# Mutations in an antibody Fv designed against Spt4

The target is transcription elongation factor Spt4 from Thermoproteota: MGRRVKVPPFKACRRCKSLVPREATRCSVCGSTDLTEDWEGVVIILDPEKSLIAKKLEITRPGRYALKVR

The starting Fv is: VH: QVQLQESGPGLVKPSQTLSLTCSFSGFSLTRKLMALGWIRQPSGKGLEWLAHIDFDDEKYYNPSLKSRLTISKDTSKNQVSLKITSVTAADTAVYFCARVDIQSKLIDSWGQGTLVTVSS VL: DIQMTQSTSSLSASVGDRVTITCRASQSIDDDLNWYQQKPGKAVKLLIYWSSRLRSGVPSRFSGSGSGTDYTLTISSLQQEDFATYFCQQMLNGLITFGQGTKLEIK

Modelled complex:
């Protein structure tokens, strides 16, 4: 059975990789309107100063982020 | 450590263009959502944000002043500049350079400020 | 545009007093409210970020609280060096606004 009408629960910001609600028209973090459903992977950052992944992704704020954004 | 140094004309005549430069040191502008910008304060009054520019040249302007403002950067000189056109006495203020973390939605460093007086 | 309101423009208090400064946003800002201290002759400095997080190096007598639209800065035991003007600030969509400031005068 195909997934013809499924919609991803979140969009990702192409500027900052933040995951935002599907209905959002702007990223609540950086204000960008460049939002996409073409993302994969979730990382949750609790403490950016102690997270190697946060440093690699240039994340300074706790939150939910896409690992890869197209 | 982070250092932000404002440079400005001191005195500007009405109707002229005010030009400000911020020289920065002690950090690299390598993070996309790290920005430098300008905040002003008229004597005895509050703080008014003017503009900032990030690593990717994305520019943010105070909507009420946008038509008079131009922000730019010169990464080879570690400088960010602001121009304000058609100045009046209302533009007399101390002008601060500031480092803005757009992702964290905060200002983490401020310069000492430079006074600009608009007077005939 | 989001307006930030600090309804009290100045306060007088004595060393040792508990002082509370308030800030109201015209719409919810998701606890992205910061507090700054301005002293004459010194650079403005960030005290509290994201409503309640104390910046490294800031004395523990400073604290922040609030959510949605209503935020407070508290100094639990006022010291002589706390004479300053305090500003709240928000940054929705990369656009910054400040409260009008609250000047704290020490008797």
């Amino acid at each position: 059975m195909g997934r013809r009408v499924k919609v991803p629960p979140f969009k990702a910001c192409r500027r900052c990789k933040s995951l935002v609600p599907r209905e959002a028209t702007r990223c609540s973090v950086c204000g960008s309107t460049d939002l996409t459903e073409d993302w994969e992977g979730v990382v949750i950052i609790l403490d950016p100063e102690k997270s190697l992944i946060a440093k690699k992704l240039e994340i300074t704020r706790p939150g939910r982020y896409a690992l890869k954004v197209r | 450590q982070v250092q932000l140094q404002e440079s400005g004309p001191g005195l500007v005549k009405p109707s002229q263009t005010l030009s400000l430069t911020c020289s920065f040191s002690g950090f690299s502008l390598t993070r996309k959502l790290m920005a430098l910008g300008w905040i002003r304060q008229p004597s005895g009054k509050g703080l008014e944000w003017l503009a900032h520019i990030d690593f990717d040249d994305e520019k943010y302007y105070n909507p009420s002043l946008k038509s008079r403002l131009t922000i730019s950067k010169d990464t080879s000189k570690n400088q960010v500049s602001l121009k304000i056109t058609s100045v009046t006495a209302a533009d007399t203020a101390v002008y601060f350079c500031a480092r803005v973390d757009i992702q964290s939605k905060l200002i983490d460093s401020w310069g000492q400020g430079t006074l600009v007086t608009v007077s005939s | 545009d989001i307006q930030m309101t600090q309804s009290t423009s100045s306060l007088s208090a004595s060393v040792g007093d508990r002082v509370t400064i308030t800030c109201r946003a015209s719409q919810s800002i998701d606890d992205d409210l910061n507090w700054y201290q301005q002293k004459p002759g010194k650079a403005v400095k960030l005290l509290i970020y994201w409503s309640s997080r104390l910046r490294s190096g800031v004395p523990s007598r400073f604290s922040g609280s609030g959510s949605g639209t209503d935020y407070t800065l508290t100094i639990s035991s006022l010291q002589q060096e706390d004479f300053a003007t305090y500003f709240c600030q928000q940054m929705l969509n990369g656009l910054i606004t400040f409260g009008q400031g609250t000047k704290l005068e020490i008797k």

The site on Spt4 consists mostly of loops. It includes basic Arg14 and Arg15, a cysteine-containing stretch from Arg26 to Ser32, acidic Asp47 and Glu49, and the segment from Glu58 to Pro62. Binder residues are marked HC (heavy chain) or LC (light chain) and numbered sequentially along each chain; unmarked residues belong to Spt4.

All structures and changes in binding described here come from computation, not experiment. Each mutant is made from, and compared with, the best design so far, called the template. The first template is the starting Fv, which has no reliable pose on the target.

(1) HC Tyr60Ile + HC Ser104Asn is predicted to bind worse than the template. The mutations remove an aromatic ring from CDR-H2 and enlarge a polar side chain in CDR-H3. Neither design can be placed reliably, so contacts offer no explanation.

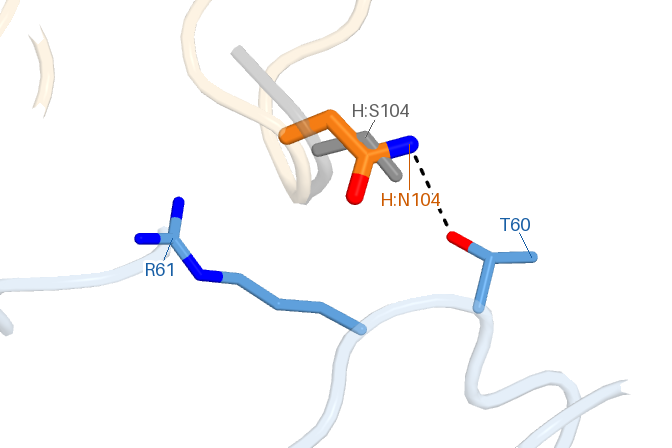
HC Ser104Asn is shown near Thr60 and Arg61, with the old side chain gray, the new one orange and target residues blue. Each close-up shows one of several predicted models, with close polar atoms joined by dashes; the discussion ignores those that don't recur across predictions.

(2) HC Ser104Ala is predicted to bind far better and becomes the template. The Fv now adopts a defined pose, with the alanine resting against Thr60. A methyl group probably suits this spot because it fits against the threonine without burying a hydroxyl that needs a partner.

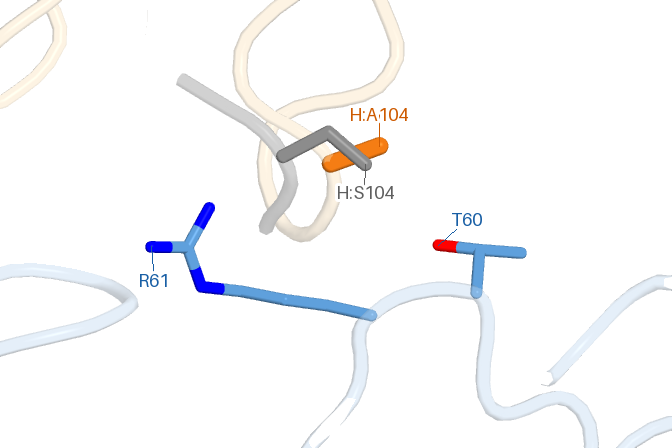
HC Ser104Ala is shown with Thr60 and Arg61.

(3) Predicted binding is far worse for HC Asp54Gln + HC Gln103Met + HC Ala104Asn. HC Asp54 gives up its salt bridge to Arg15, although HC Asp56 and HC Glu58 take over that pairing. The methionine lies against Val29, Ile59, Thr60 and Arg61 but lacks the glutamine's hydrogen bonds to Thr60. HC Asn104 bonds to Thr60, while HC Asp101 ceases to. Disturbed bonding around this threonine is a plausible cause, though no mutation is isolated.

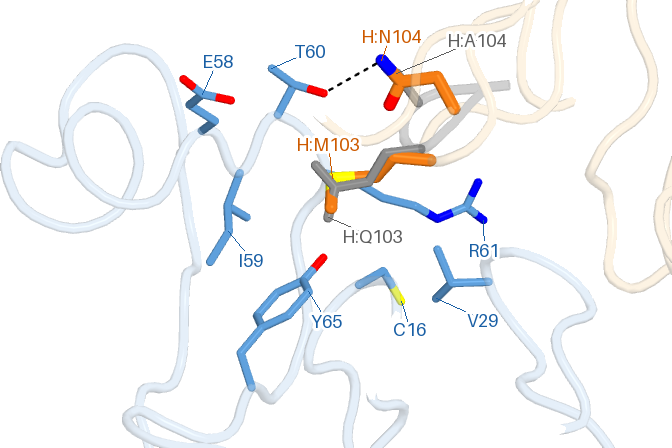
HC Gln103Met and HC Ala104Asn are shown with Val29, Ile59, Thr60 and Arg61.

(4) HC Lys32Tyr, in CDR-H1, is predicted to bind far worse. The lysine only grazes Arg15, yet with tyrosine the Fv has no dependable pose. So slight a contact does not explain the loss; the ring may crowd the site or reshape the loop.

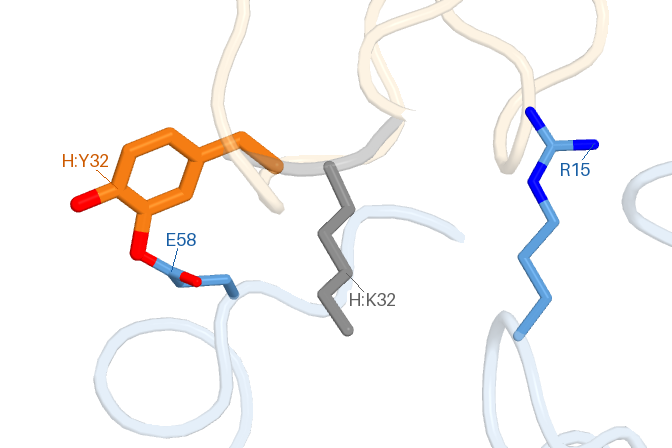
HC Lys32Tyr is shown with target Arg15 and Glu58.

(5) With LC Arg53His + LC Asn93Tyr, the Fv is predicted to bind better, and both mutations carry forward. LC Asn93 in CDR-L3 has no lasting contact, whereas the tyrosine lies across Arg26, Cys27, Ser28 and Gly31. Backbone hydrogen bonds also join it to Ser28 and LC Gly94 to Val29, and HC Tyr60 bonds to the Cys30 backbone. The histidine forfeits a salt bridge to Asp47, making the tyrosine the likelier source of the gain.

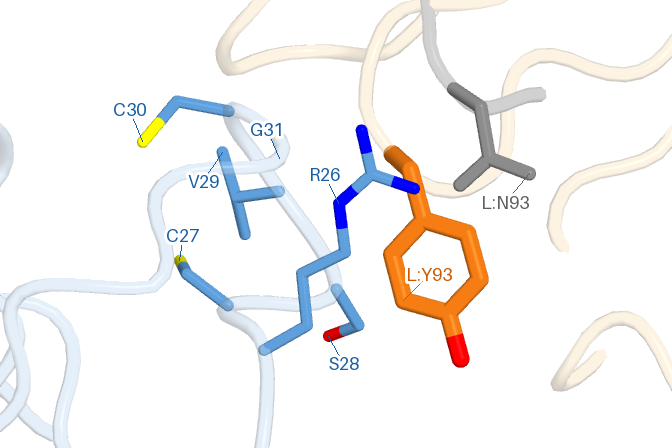
LC Asn93Tyr is shown with the target loop from Arg26 to Gly31.

(6) LC Asp32Ser gives far worse predicted binding. This CDR-L1 aspartate forms a salt bridge with Arg61, and serine retains only a hydrogen bond. Contacts with Cys27, Ser28 and Cys30 also drop away elsewhere. Because the mutation stands alone, it suggests that Arg61 needs a negatively charged partner here.

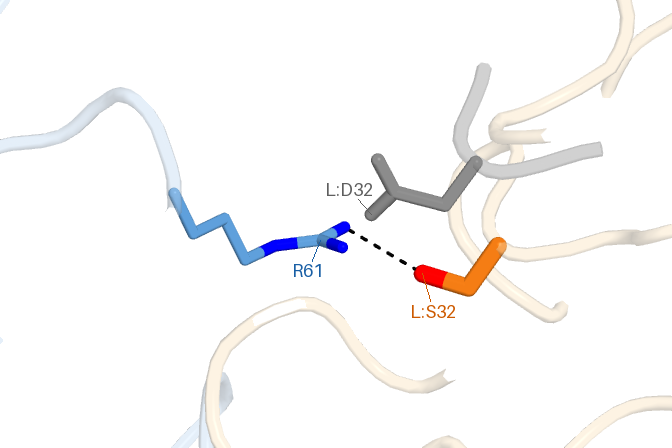
LC Asp32Ser is shown with Arg61.

(7) LC Leu92Ser leaves predicted binding about the same, and the template stands. The leucine rests against Ser28, while serine makes no persistent contact. The neighbouring backbone bonds to Ser28 and Val29 also go, as HC Leu33 gains contact with Cys30. The lost interactions appear dispensable or easily offset.

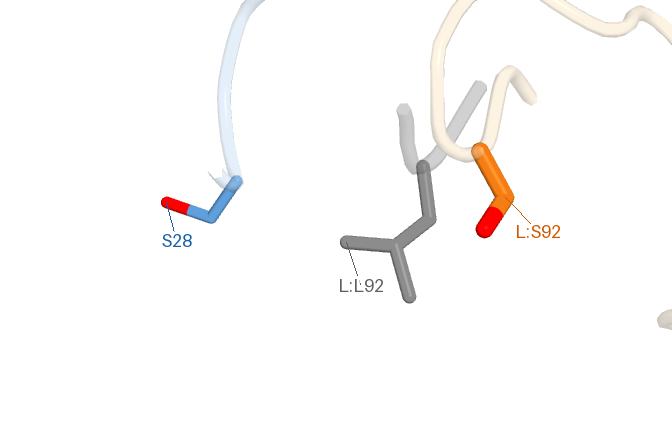
LC Leu92Ser is shown with Ser28.

(8) HC Asp54Ala + HC Ile102Asp + LC His53Arg is predicted to bind better and is the new template. The alanine surrenders a salt bridge to Arg15, but HC Asp102, replacing an isoleucine that touched Cys30, forms one from CDR-H3. HC Asp56 also pairs with Arg15, and the restored LC Arg53 bridges to Asp47 and Glu49. Better charge matching at either patch could account for the gain, which comes despite loss of the CDR-L3 backbone bonds.

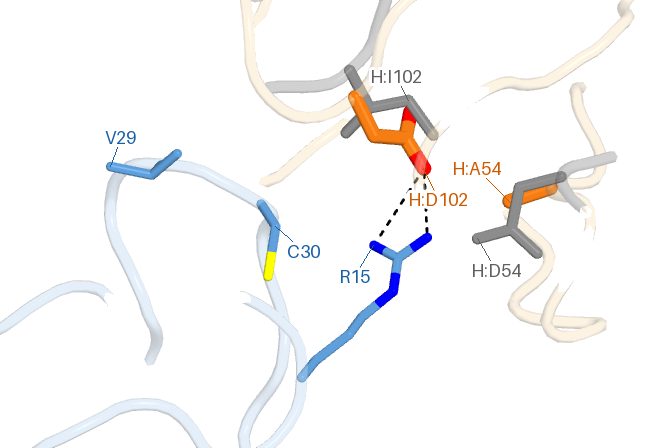
HC Ile102Asp and HC Asp54Ala are shown with Arg15, Val29 and Cys30.

(9) For HC Arg31Glu + HC Leu33Gln + LC Asp32Gln, the prediction is far worse binding, with no settled pose. In the template, HC Arg31 bonds to the backbone of target Glu58, HC Leu33 lies against Arg15 and Cys16, and LC Asp32 pairs with Arg61. Neutralizing that aspartate may suffice, given mutant 6, but an acid beside Glu58 and a polar replacement for leucine could add to the cost.

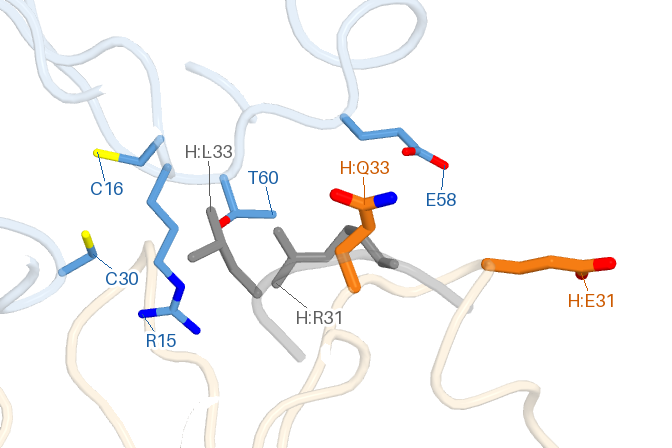
HC Leu33Gln and HC Arg31Glu are laid onto the template's pose beside target Arg15, Cys16 and Glu58.

(10) HC Tyr60Phe + HC Asp102Leu is predicted to bind worse. Phenylalanine lacks the hydroxyl that bonds to Arg15 and the Cys30 backbone. Leucine trades the salt bridge to Arg15 for glancing contact with Arg15, Val29 and Cys30. Both mutations strip polar partners from Arg15, and a new salt bridge from HC Glu58 apparently does not compensate.

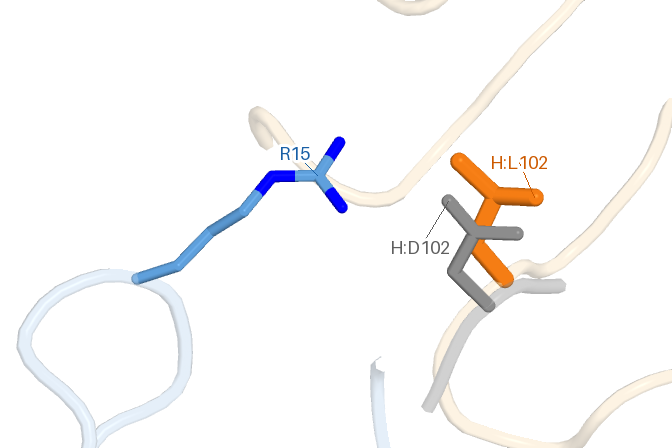
HC Asp102Leu is shown with Arg15.

(11) Far worse binding is predicted for HC Asp56Tyr + HC Gln103Arg, and its placement is uncertain. The aspartate had paired with Arg15, while the glutamine had touched Ile59 and bonded to the side chain and backbone of Thr60. Arginine may be too long for that space or be repelled by Arg61, but its effect cannot be separated from loss of the acid.

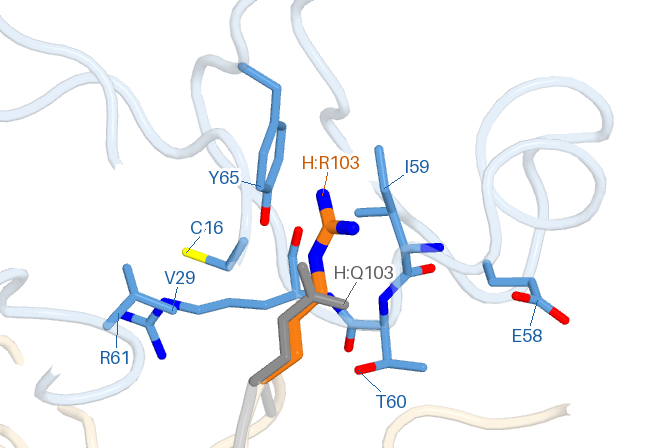
HC Gln103Arg is laid onto the template's pose near Val29, Ile59, Thr60 and Arg61.

(12) HC Tyr60Phe + HC Ala104Ser + LC Leu92Asn is predicted to bind worse. Phenylalanine again loses the bonds to Arg15 and Cys30, serine exchanges alanine's close fit on Thr60 for a polar contact, and asparagine drops a faint contact with Ser28. The light chain also loses its polar links to Asp47 and Glu49. Mutants 2, 7 and 10 point to the HC mutations as the likelier causes.

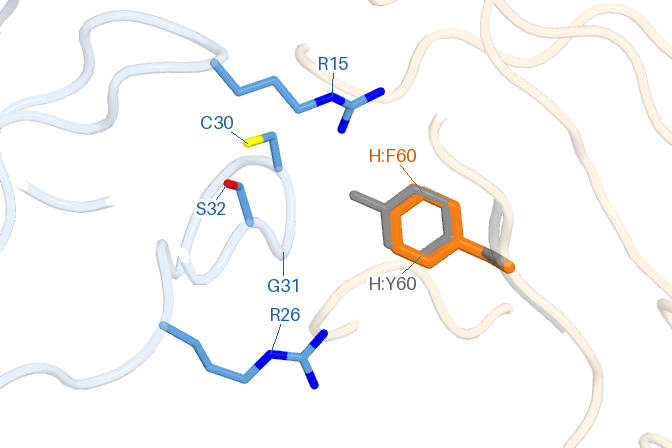
HC Tyr60Phe is shown with Arg15, Arg26 and Cys30 to Ser32.

(13) With LC Tyr49Val + LC Arg53Gln + LC Tyr93Arg, predicted binding is far worse and no clear pose emerges. The mutations remove the framework tyrosine that bonds to Glu49, the charge facing Asp47 and Glu49, and the ring covering the Arg26 loop. The new arginine might also repel Arg26. Their separate contributions are unresolved.

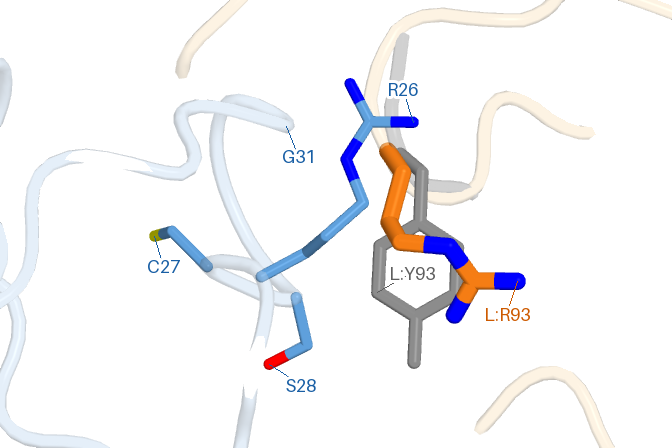
LC Tyr93Arg is laid onto the template's pose with Arg26, Cys27, Ser28 and Gly31.

(14) LC Arg53Lys is predicted to bind about as well as the template, which is retained. Lysine keeps the positive charge in CDR-L2 but only brushes Asp47 and Glu49, where arginine forms salt bridges. Those bridges therefore seem inessential, consistent with mutant 5 improving while carrying histidine here.

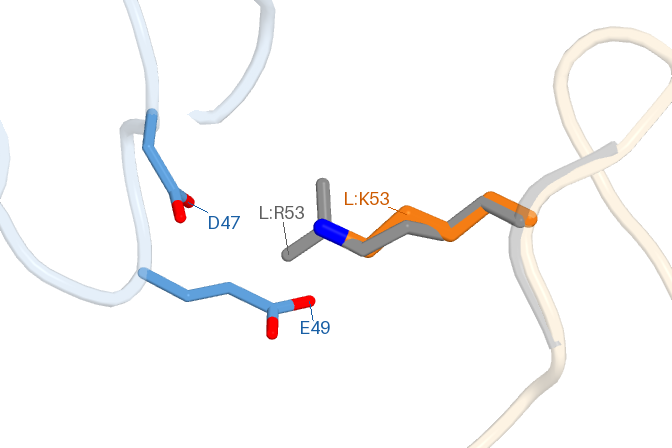
LC Arg53Lys is shown with Asp47 and Glu49.

(15) HC Lys32Asp + LC Tyr49Asp is predicted to bind far worse and cannot be positioned reliably. In the template, the lysine lies along Arg15 and bonds to its backbone, and the tyrosine bonds to Glu49. Aspartate is a poor substitute for either hydrogen-bond donor, and on the light chain it may repel Glu49. Either mutation could be responsible.

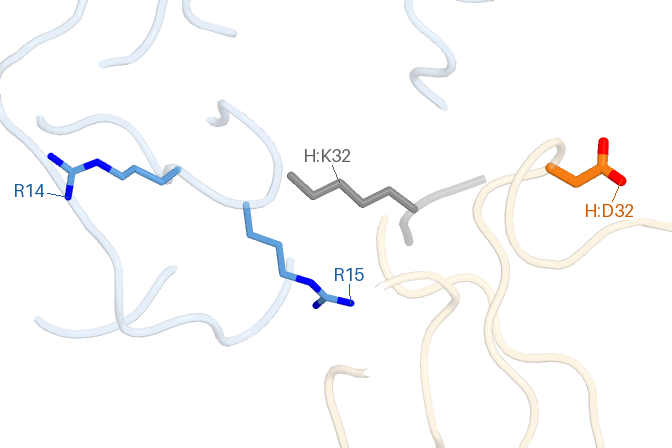
HC Lys32Asp is laid onto the template's pose beside Arg14 and Arg15.

The best design is mutant 8, which has a confidently modelled interface and is predicted to bind far better than the starting Fv. It carries HC Asp54Ala + HC Ile102Asp + HC Ser104Ala + LC Asn93Tyr, with LC Arg53 back as it began.

Its sequence is: VH: QVQLQESGPGLVKPSQTLSLTCSFSGFSLTRKLMALGWIRQPSGKGLEWLAHIAFDDEKYYNPSLKSRLTISKDTSKNQVSLKITSVTAADTAVYFCARVDDQAKLIDSWGQGTLVTVSS VL: DIQMTQSTSSLSASVGDRVTITCRASQSIDDDLNWYQQKPGKAVKLLIYWSSRLRSGVPSRFSGSGSGTDYTLTISSLQQEDFATYFCQQMLYGLITFGQGTKLEIK

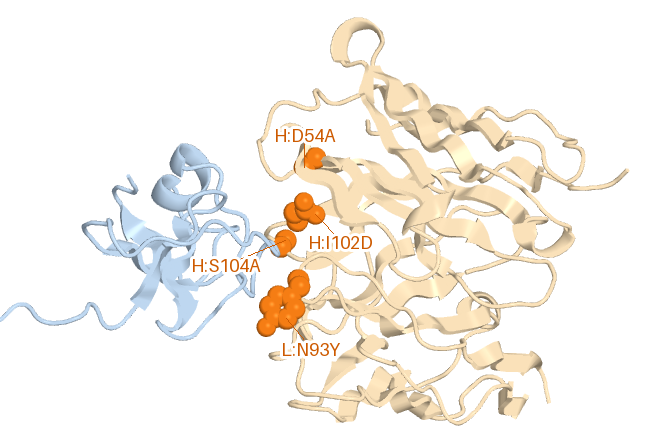
The whole final complex is shown with Spt4 pale blue, the Fv pale orange and side chains that differ from the start as orange spheres.

The predictions favor a binder that fits closely around Thr60 and offers acids to Arg15 and Arg61. Single mutations give the firmest evidence: small, nonpolar HC Ala104 against Thr60 and acidic LC Asp32 opposite Arg61 are each preferred to serine, and HC Lys32 is preferred to tyrosine.

Combined mutations suggest the rest. Arg15 is best served by HC Asp56, HC Asp102 and the hydroxyl of HC Tyr60, an arrangement in which HC Asp54 can be spared. The amide of HC Gln103 suits Thr60, the ring of LC Tyr93 covers the Arg26 loop, and LC Tyr49 provides a hydrogen bond to Glu49. LC positions 53 and 92 allow some latitude.

The changes to avoid, by these predictions, are neutralizing the partner of Arg61, removing polar groups around Arg15 without replacing them, and putting a larger or more polar side chain at HC position 104.